Substitutions in a nanobody modelled against a Brockia lithotrophica DUF6385 protein

A proline lying within a β-strand, close in sequence to a tyrosine and two acidic residues, was the most distinctive feature of the site on the target, a DUF6385 domain-containing protein from Brockia lithotrophica. The binder was a 112-residue nanobody, numbered sequentially rather than by an antibody scheme. Every structure and outcome here was computed, with no binding measured.

Target sequence: MRKTWRRPKCWPACRRPRIWPTIVWNVLPPFCLGPAFHEEFFPNVSVTYERLELLAQRTALDTMYSYAVVNRGEAPVVAQVEISPDGVHYAPDESISVQPHTTGVLVPKRYLRYTRLVLRTLQPAQMSLVDVYFQAQTRMQTDR

Starting nanobody: EVQLVESGGGLVQAGGSLRLSCVASGITIENDLMAWYRQPPGNERDWVATIVSGGTDYADSVKGRFTVSRDNAKNTLYLQMNSLEPEDTATYYCWDLYYRIWGQGTLVTVSS

Co-folded model of the target and the binder:
Amino acid sequence: MRKTWRRPKCWPACRRPRIWPTIVWNVLPPFCLGPAFHEEFFPNVSVTYERLELLAQRTALDTMYSYAVVNRGEAPVVAQVEISPDGVHYAPDESISVQPHTTGVLVPKRYLRYTRLVLRTLQPAQMSLVDVYFQAQTRMQTDR
Amino acid sequence: EVQLVESGGGLVQAGGSLRLSCVASGITIENDLMAWYRQPPGNERDWVATIVSGGTDYADSVKGRFTVSRDNAKNTLYLQMNSLEPEDTATYYCWDLYYRIWGQGTLVTVSS
């Protein structure tokens, strides 16, 4: 056994555990667990000195996910990941500062059911324009 | 009560050093994006330094002279100010992005 082996080499692959070769597979259909990519894109986000909360992502089933912040403007933009068990009560996680005309990447240290990105410039007269990517791998389960 | 309290300001000669402290009470600041701002007399509040999870960033006017740091055990944000110049004279404020709060400020006066 295995193993290792739980990850099939070819994706997506449906495999029965080697311990279920005979009776169980006649009664229960096999189901596949494989990675799925999902993303959300927030183009042309105007970031000012006012705190901006992007729409939260449902991250309960994500095995890994990242934010990328592409700063296309002339002011630095600060970004903080916030995580929440219920979509109402958030806690701070990782943060970065993204310089003008650069790309920053944020990978949360911890996960909860919901994750959002909070953005802001550092001075009242500053504004910038960013593109934000949320990209995640999740487990996809197919049911009968 | 949730608050940030700055201290360590005072009168200092040009070329001198000063360390500001920002003690948080009623909250934990360990993972927060935090910053120092300053308001020179008769002017608007200007950004000075930011601390994020993996690093720090500084306004050009203070880069190389100021250092921001955080002591999680003491729930305190610091600003080490070296090679002070008269134009650094200001009231210094700490700020927390998540809690959306400012401290009351501490005055730094740098004399020639």

In the starting model, the nanobody's CDR1 lay against target V78, Q80 and P92. CDR2 ran along the target strand from E94 to S97, and CDR3 reached target R51, the E82/Y90/A91/P92 patch and R120. Framework residues Y37 and W47 rested on the target loop around L122. Each variant was made from the best design so far and compared with it. All substitutions were in the nanobody.

(1) D57R/R100I scored below the starting design, which was retained. D57 in CDR2 had hydrogen-bonded to target S97 and Q99, while R100 in CDR3 had formed a salt bridge with target E53, despite lying near the like-charged target R51. The variant could not be placed reliably, so its contacts were unknown. Losing either set of polar interactions may have mattered.

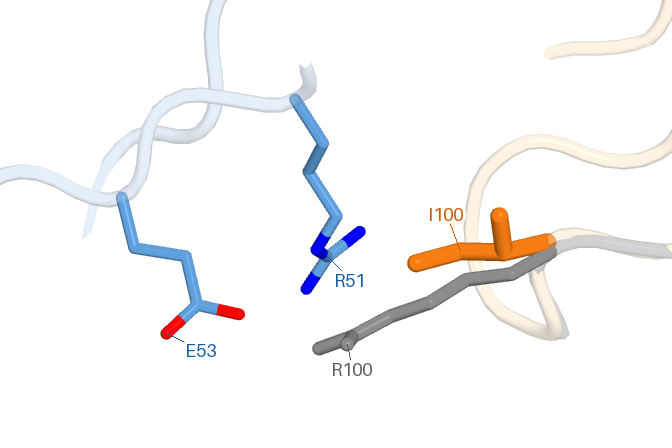
R100I near target R51 and E53, with the variant laid onto the earlier pose, the old side chain gray, the new one orange and target residues blue. These views use one predicted model apiece and draw its polar contacts as dashes; some don't hold up in repeat predictions, and the text doesn't count them.

(2) With L33I/S53K/Y98L, the modelled interface deteriorated. L33 in CDR1 had rested on target V78, S53 in CDR2 had hydrogen-bonded to target E94 and S95, and Y98 in CDR3 had covered target E82, Y90, A91 and P92. No dependable binding geometry emerged. Leucine offered less surface than the aromatic ring, but the three effects could not be separated.

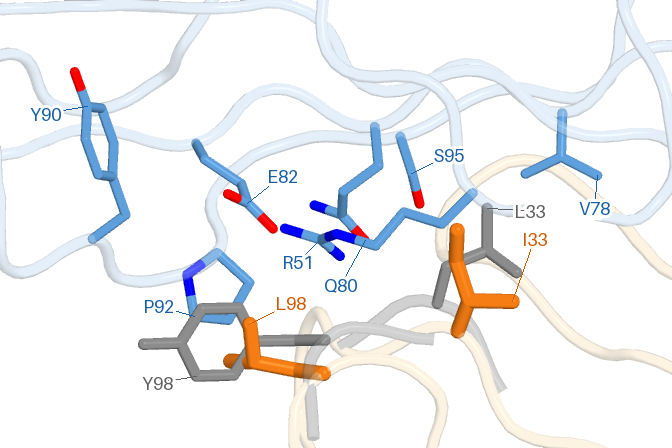
Y98L and L33I beside target V78, Q80, E82, Y90 and P92.

(3) V52T/R100D scored above the starting design and replaced it. In CDR2, T52 kept valine's packing against target S95 and I96 while adding a hydroxyl. The charge reversal at position 100 exchanged contacts with target R51 and E53 for a salt bridge to target R120, plausibly relieving repulsion. Nearby, nanobody L97 gained packing against target Q80 and R120, although Y37 lost its hydrogen bond to that arginine. Neither substitution was tested alone.

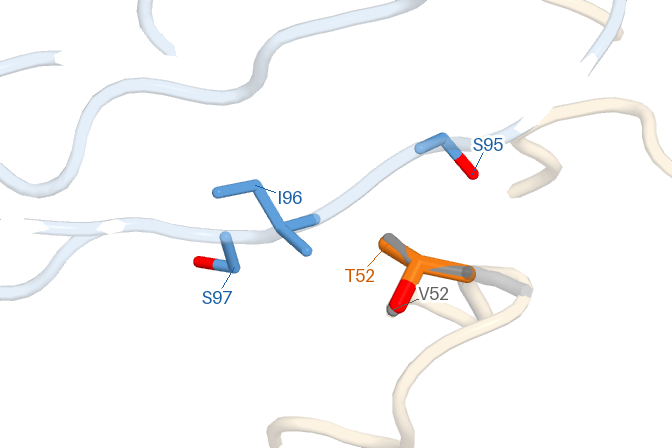
V52T beside target S95, I96 and S97.

(4) G54Q improved the modelled interface greatly and was carried forward. The CDR2 glycine had made a backbone hydrogen bond with target S95. In this model glutamine lacked that bond but packed against target I96. The gain belonged to this single substitution, probably because a side chain now covered nonpolar surface that glycine could not reach.

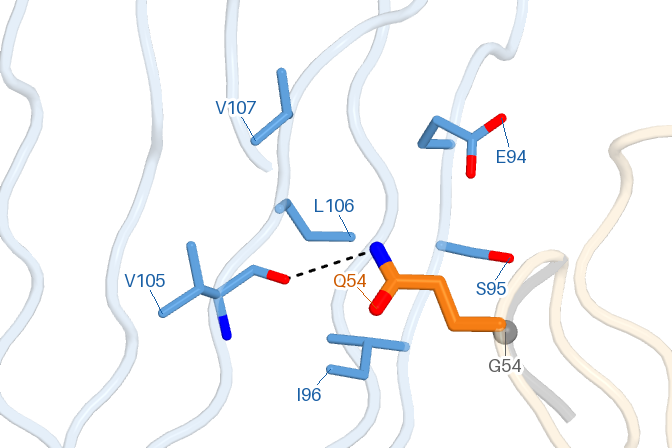
G54Q among target E94, S95, I96 and V105.

(5) Y98F also scored above the best design so far and was kept. Phenylalanine preserved the packing on target E82, Y90, A91 and P92 but gave up the hydrogen bond to the target Y90 backbone. The hydroxyl was therefore dispensable, and the bond may not have repaid the cost of removing it from water.

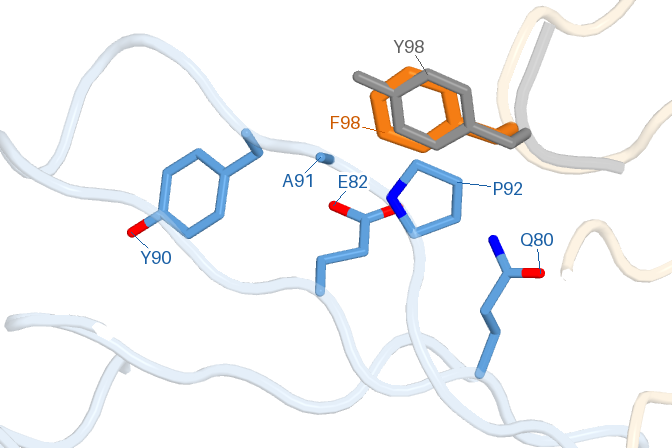
Y98F against target E82, Y90, A91 and P92.

(6) D32Q left the score essentially unchanged and was not adopted. The CDR1 aspartate had only grazed target Q80 and P92. The longer, neutral glutamine settled against that proline, but the added contact brought no evident benefit.

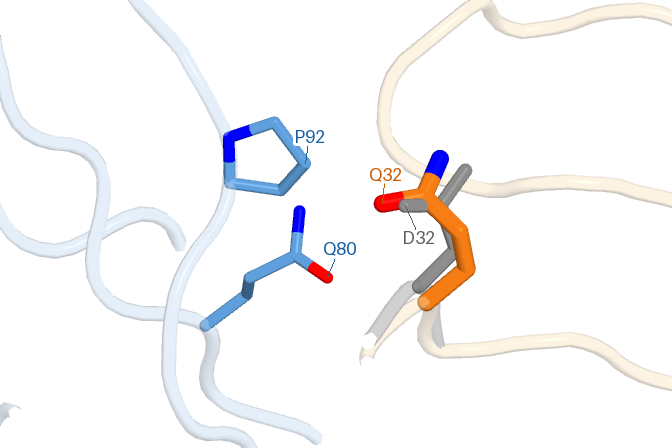
D32Q near target Q80 and P92.

(7) The modelled interface improved with N31M/D32F/S53I, which became the best design so far. In CDR1, M31 kept asparagine's contact with target D93 and also reached target K109, while F32 lay against target P92, a pairing that suits an aromatic ring. I53 lost serine's hydrogen bond to target E94 but packed on target E94 and S95, with backbone bonds to the latter. Neighbouring Q54 gained a hydrogen bond to target E94 and a backbone bond with target S95. Added packing and closer strand pairing may both have contributed, with no single substitution identifiable as the cause.

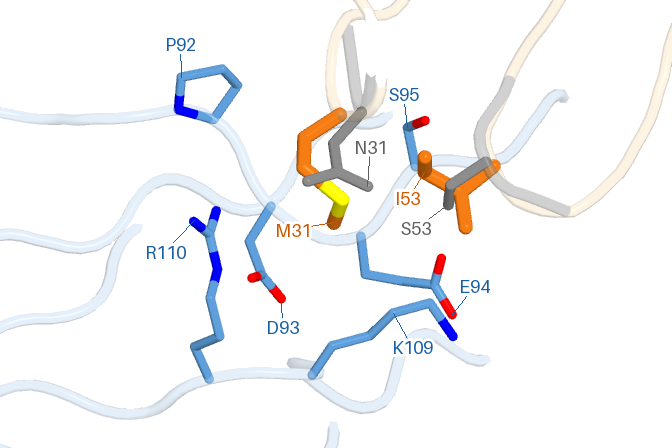
N31M and S53I near target D93, E94, S95 and K109.

(8) Q54H/F98Q scored far below the best design so far, and its position on the target was uncertain. Q54 had packed on target E94 and I96 and hydrogen-bonded to target E94 and the S95 and V105 backbones. Histidine may have been unable to reproduce this network, and glutamine at position 98 lacked the ring that had covered the target patch around P92.

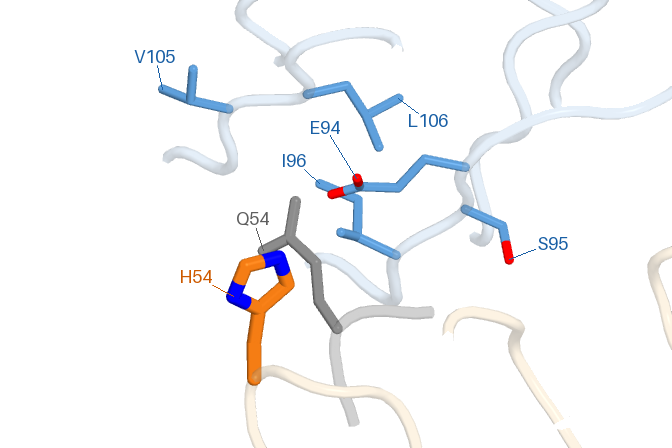
Q54H among target E94, S95, I96 and V105.

(9) For F32H/D57G/W95L, the modelled interface deteriorated sharply. H32 still lay on target P92, but G57 lost the hydrogen bonds to target S97 and Q99. Leucine at CDR3 position 95 made no consistent contact, whereas tryptophan had packed on target R120 and L122. Nanobody I53 and Q54 each lost a backbone bond to target S95, and new CDR3 contacts elsewhere evidently did not compensate.

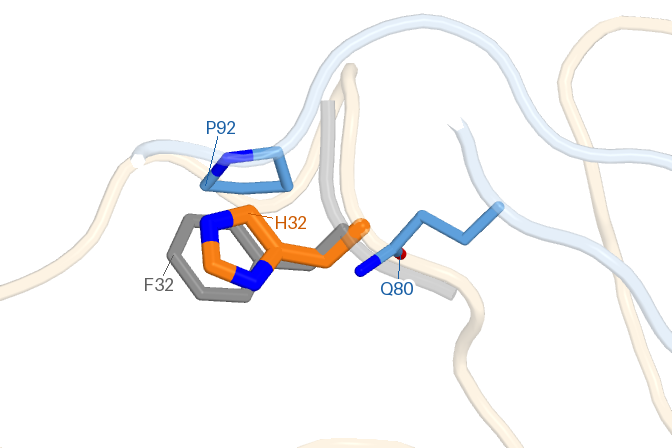
F32H near target Q80 and P92.

(10) F32H/L33N fell well below the best design so far. H32 again touched target P92. N33 stayed on target V78 and hydrogen-bonded to target S95, but the backbone bond that L33 had made to target Q80 disappeared. Nanobody L97 lost contact with target Q80, and F98 with target Y90. Making two adjacent hydrophobic residues more polar may have disturbed the seating of both loops.

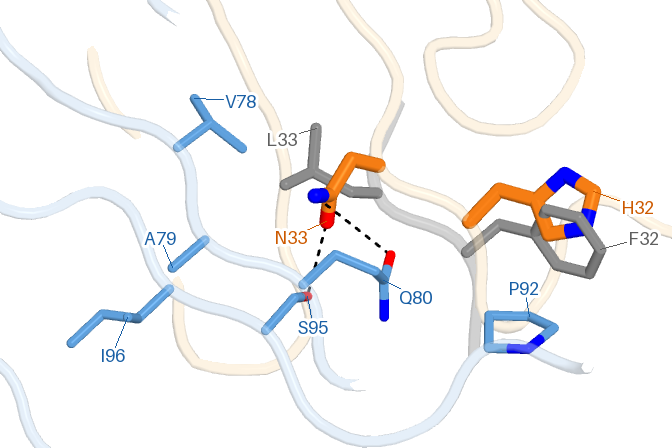
L33N and F32H near target V78, Q80, P92 and S95.

(11) A large deterioration followed T52V/W95I. Valine packed on target V78, S95 and I96 but could not make the hydrogen bond that T52 by then formed with the target S95 backbone. Isoleucine at position 95, like leucine before it, held no lasting contact, suggesting that tryptophan's reach was needed to meet target R120 and L122. The backbone bond from nanobody L33 to target Q80 was also lost.

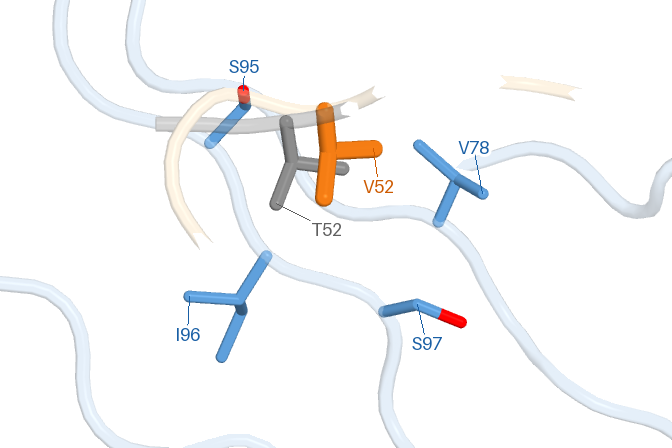
T52V beside target V78, S95 and I96.

(12) T52V/Q54M/D100N scored below the best design so far. V52 again lacked the hydrogen bond to the target S95 backbone. M54 kept only packing on target E94, without glutamine's hydrogen bonds, and neutral N100 merely brushed target R120 where aspartate had formed a salt bridge. Each substitution removed a polar interaction, and any could have contributed.

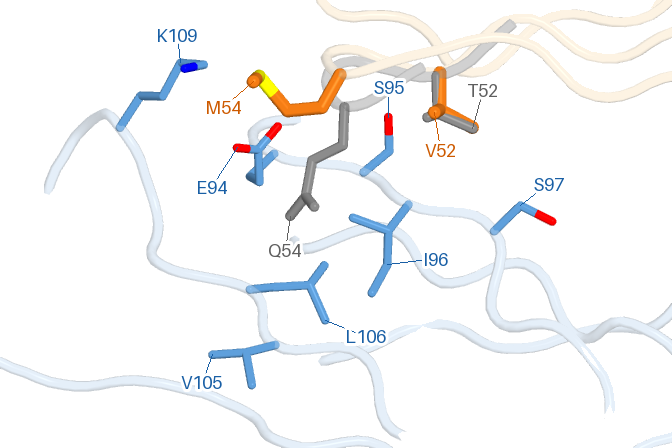
Q54M and T52V near target E94, S95, I96 and V105.

(13) The modelled interface deteriorated greatly with L33V/I53G/F98N. V33 kept its contact with target V78 and its backbone bond to target Q80, but no longer reached target S95. G53 retained the backbone bonds to target S95 without isoleucine's packing, and N98 touched only target P92 of phenylalanine's four partners. Since these backbone bonds survived, reduced side-chain packing was the likelier explanation.

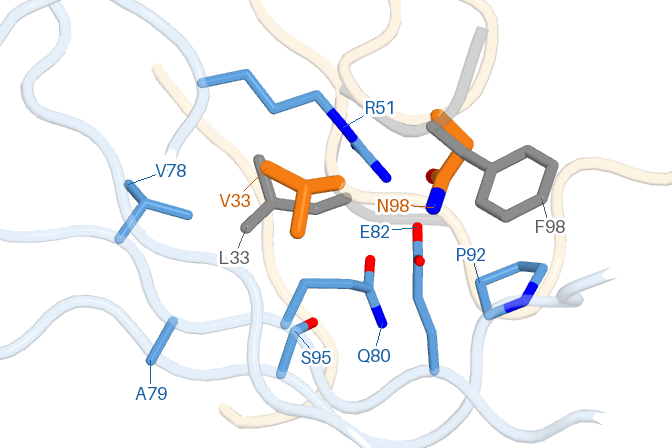
F98N and L33V near target V78, Q80, E82 and P92.

(14) F32H/F98R scored far below the best design so far and gave no trustworthy pose. Both phenylalanines had packed on target P92, and their more polar replacements may have suited it poorly. Any attraction between R98 and target E82 did not rescue the variant. F32H was never tested alone, so its share remained unclear.

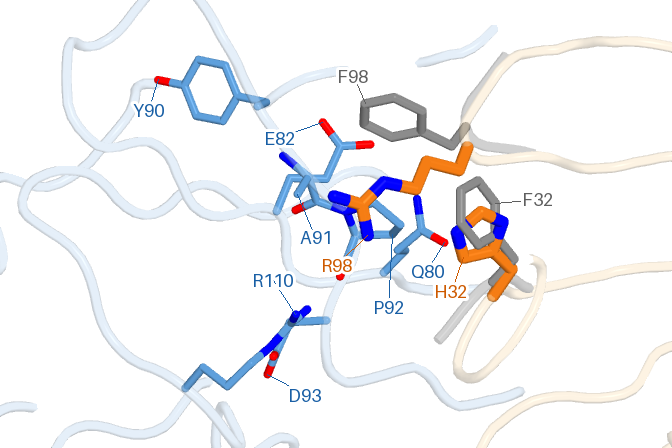
F98R and F32H near target E82, Y90, A91 and P92, with the variant laid onto the earlier pose.

(15) L97G/F98G caused a steep drop in score. Removing both CDR3 side chains eliminated the packing of L97 on target Q80 and R120 and of F98 on the target patch around P92. G97 scarcely met target Q80, and G98 made only a backbone bond to it. The binder shifted, with M31 and L33 forming new backbone bonds to target S95. Lost packing and a more flexible loop were both plausible causes.

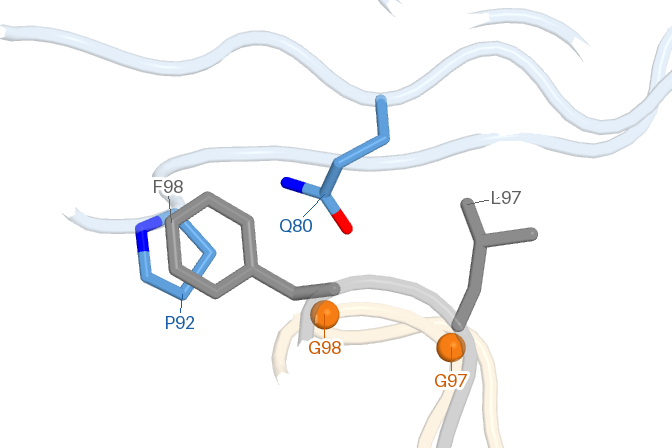
F98G and L97G near target Q80 and P92, with the old binder laid onto the new pose.

(16) T50S/F98I ranked far below the best design so far and could not be positioned with confidence. T50 in CDR2 had made only marginal contact with target V78 and L122. The branched isoleucine may have fitted poorly where the flat F98 ring had lain, although an effect of serine on CDR2 could not be excluded.

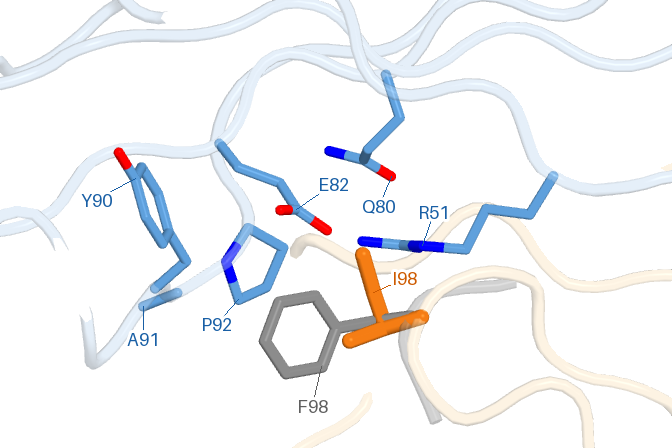
F98I near target E82, Y90, A91 and P92.

The best design overall was variant 7, which differed from the start by N31M/D32F/V52T/S53I/G54Q/Y98F/R100D. It scored far above the starting design, and its interface was predicted with confidence.

Final nanobody: EVQLVESGGGLVQAGGSLRLSCVASGITIEMFLMAWYRQPPGNERDWVATITIQGTDYADSVKGRFTVSRDNAKNTLYLQMNSLEPEDTATYYCWDLFYDIWGQGTLVTVSS

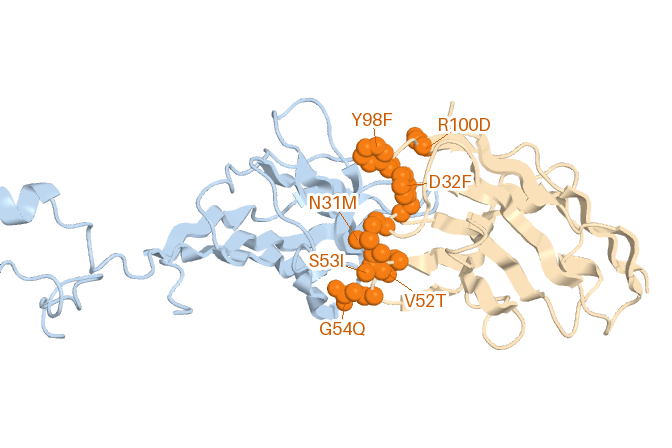
The whole final complex, with the target pale blue, the nanobody pale orange and side chains that differ from the start shown as orange spheres.

The predictions favored a binder that covered the target patch around P92, paired with the target strand at S95 and engaged target R120. The clearest preferences, each isolated by a single substitution, were phenylalanine over tyrosine at nanobody position 98 and glutamine over glycine at 54. The others were inferred from combined changes. In CDR1, hydrophobic M31, F32 and L33 suited the target surface at K109, P92 and V78, respectively. In CDR2, the T52 hydroxyl and the I53 and Q54 backbones bonded to target S95, while D57 bonded to target S97 and Q99. In CDR3, bulky W95 and L97 and acidic D100 surrounded target R120, with framework Y37 and W47 on target L122. The changes to avoid, judging by the lower-scoring combinations, were a nonaromatic residue at 98, histidine at 32, a smaller side chain at 95, and loss of the polar groups at 52, 54 and 57 or the negative charge at 100.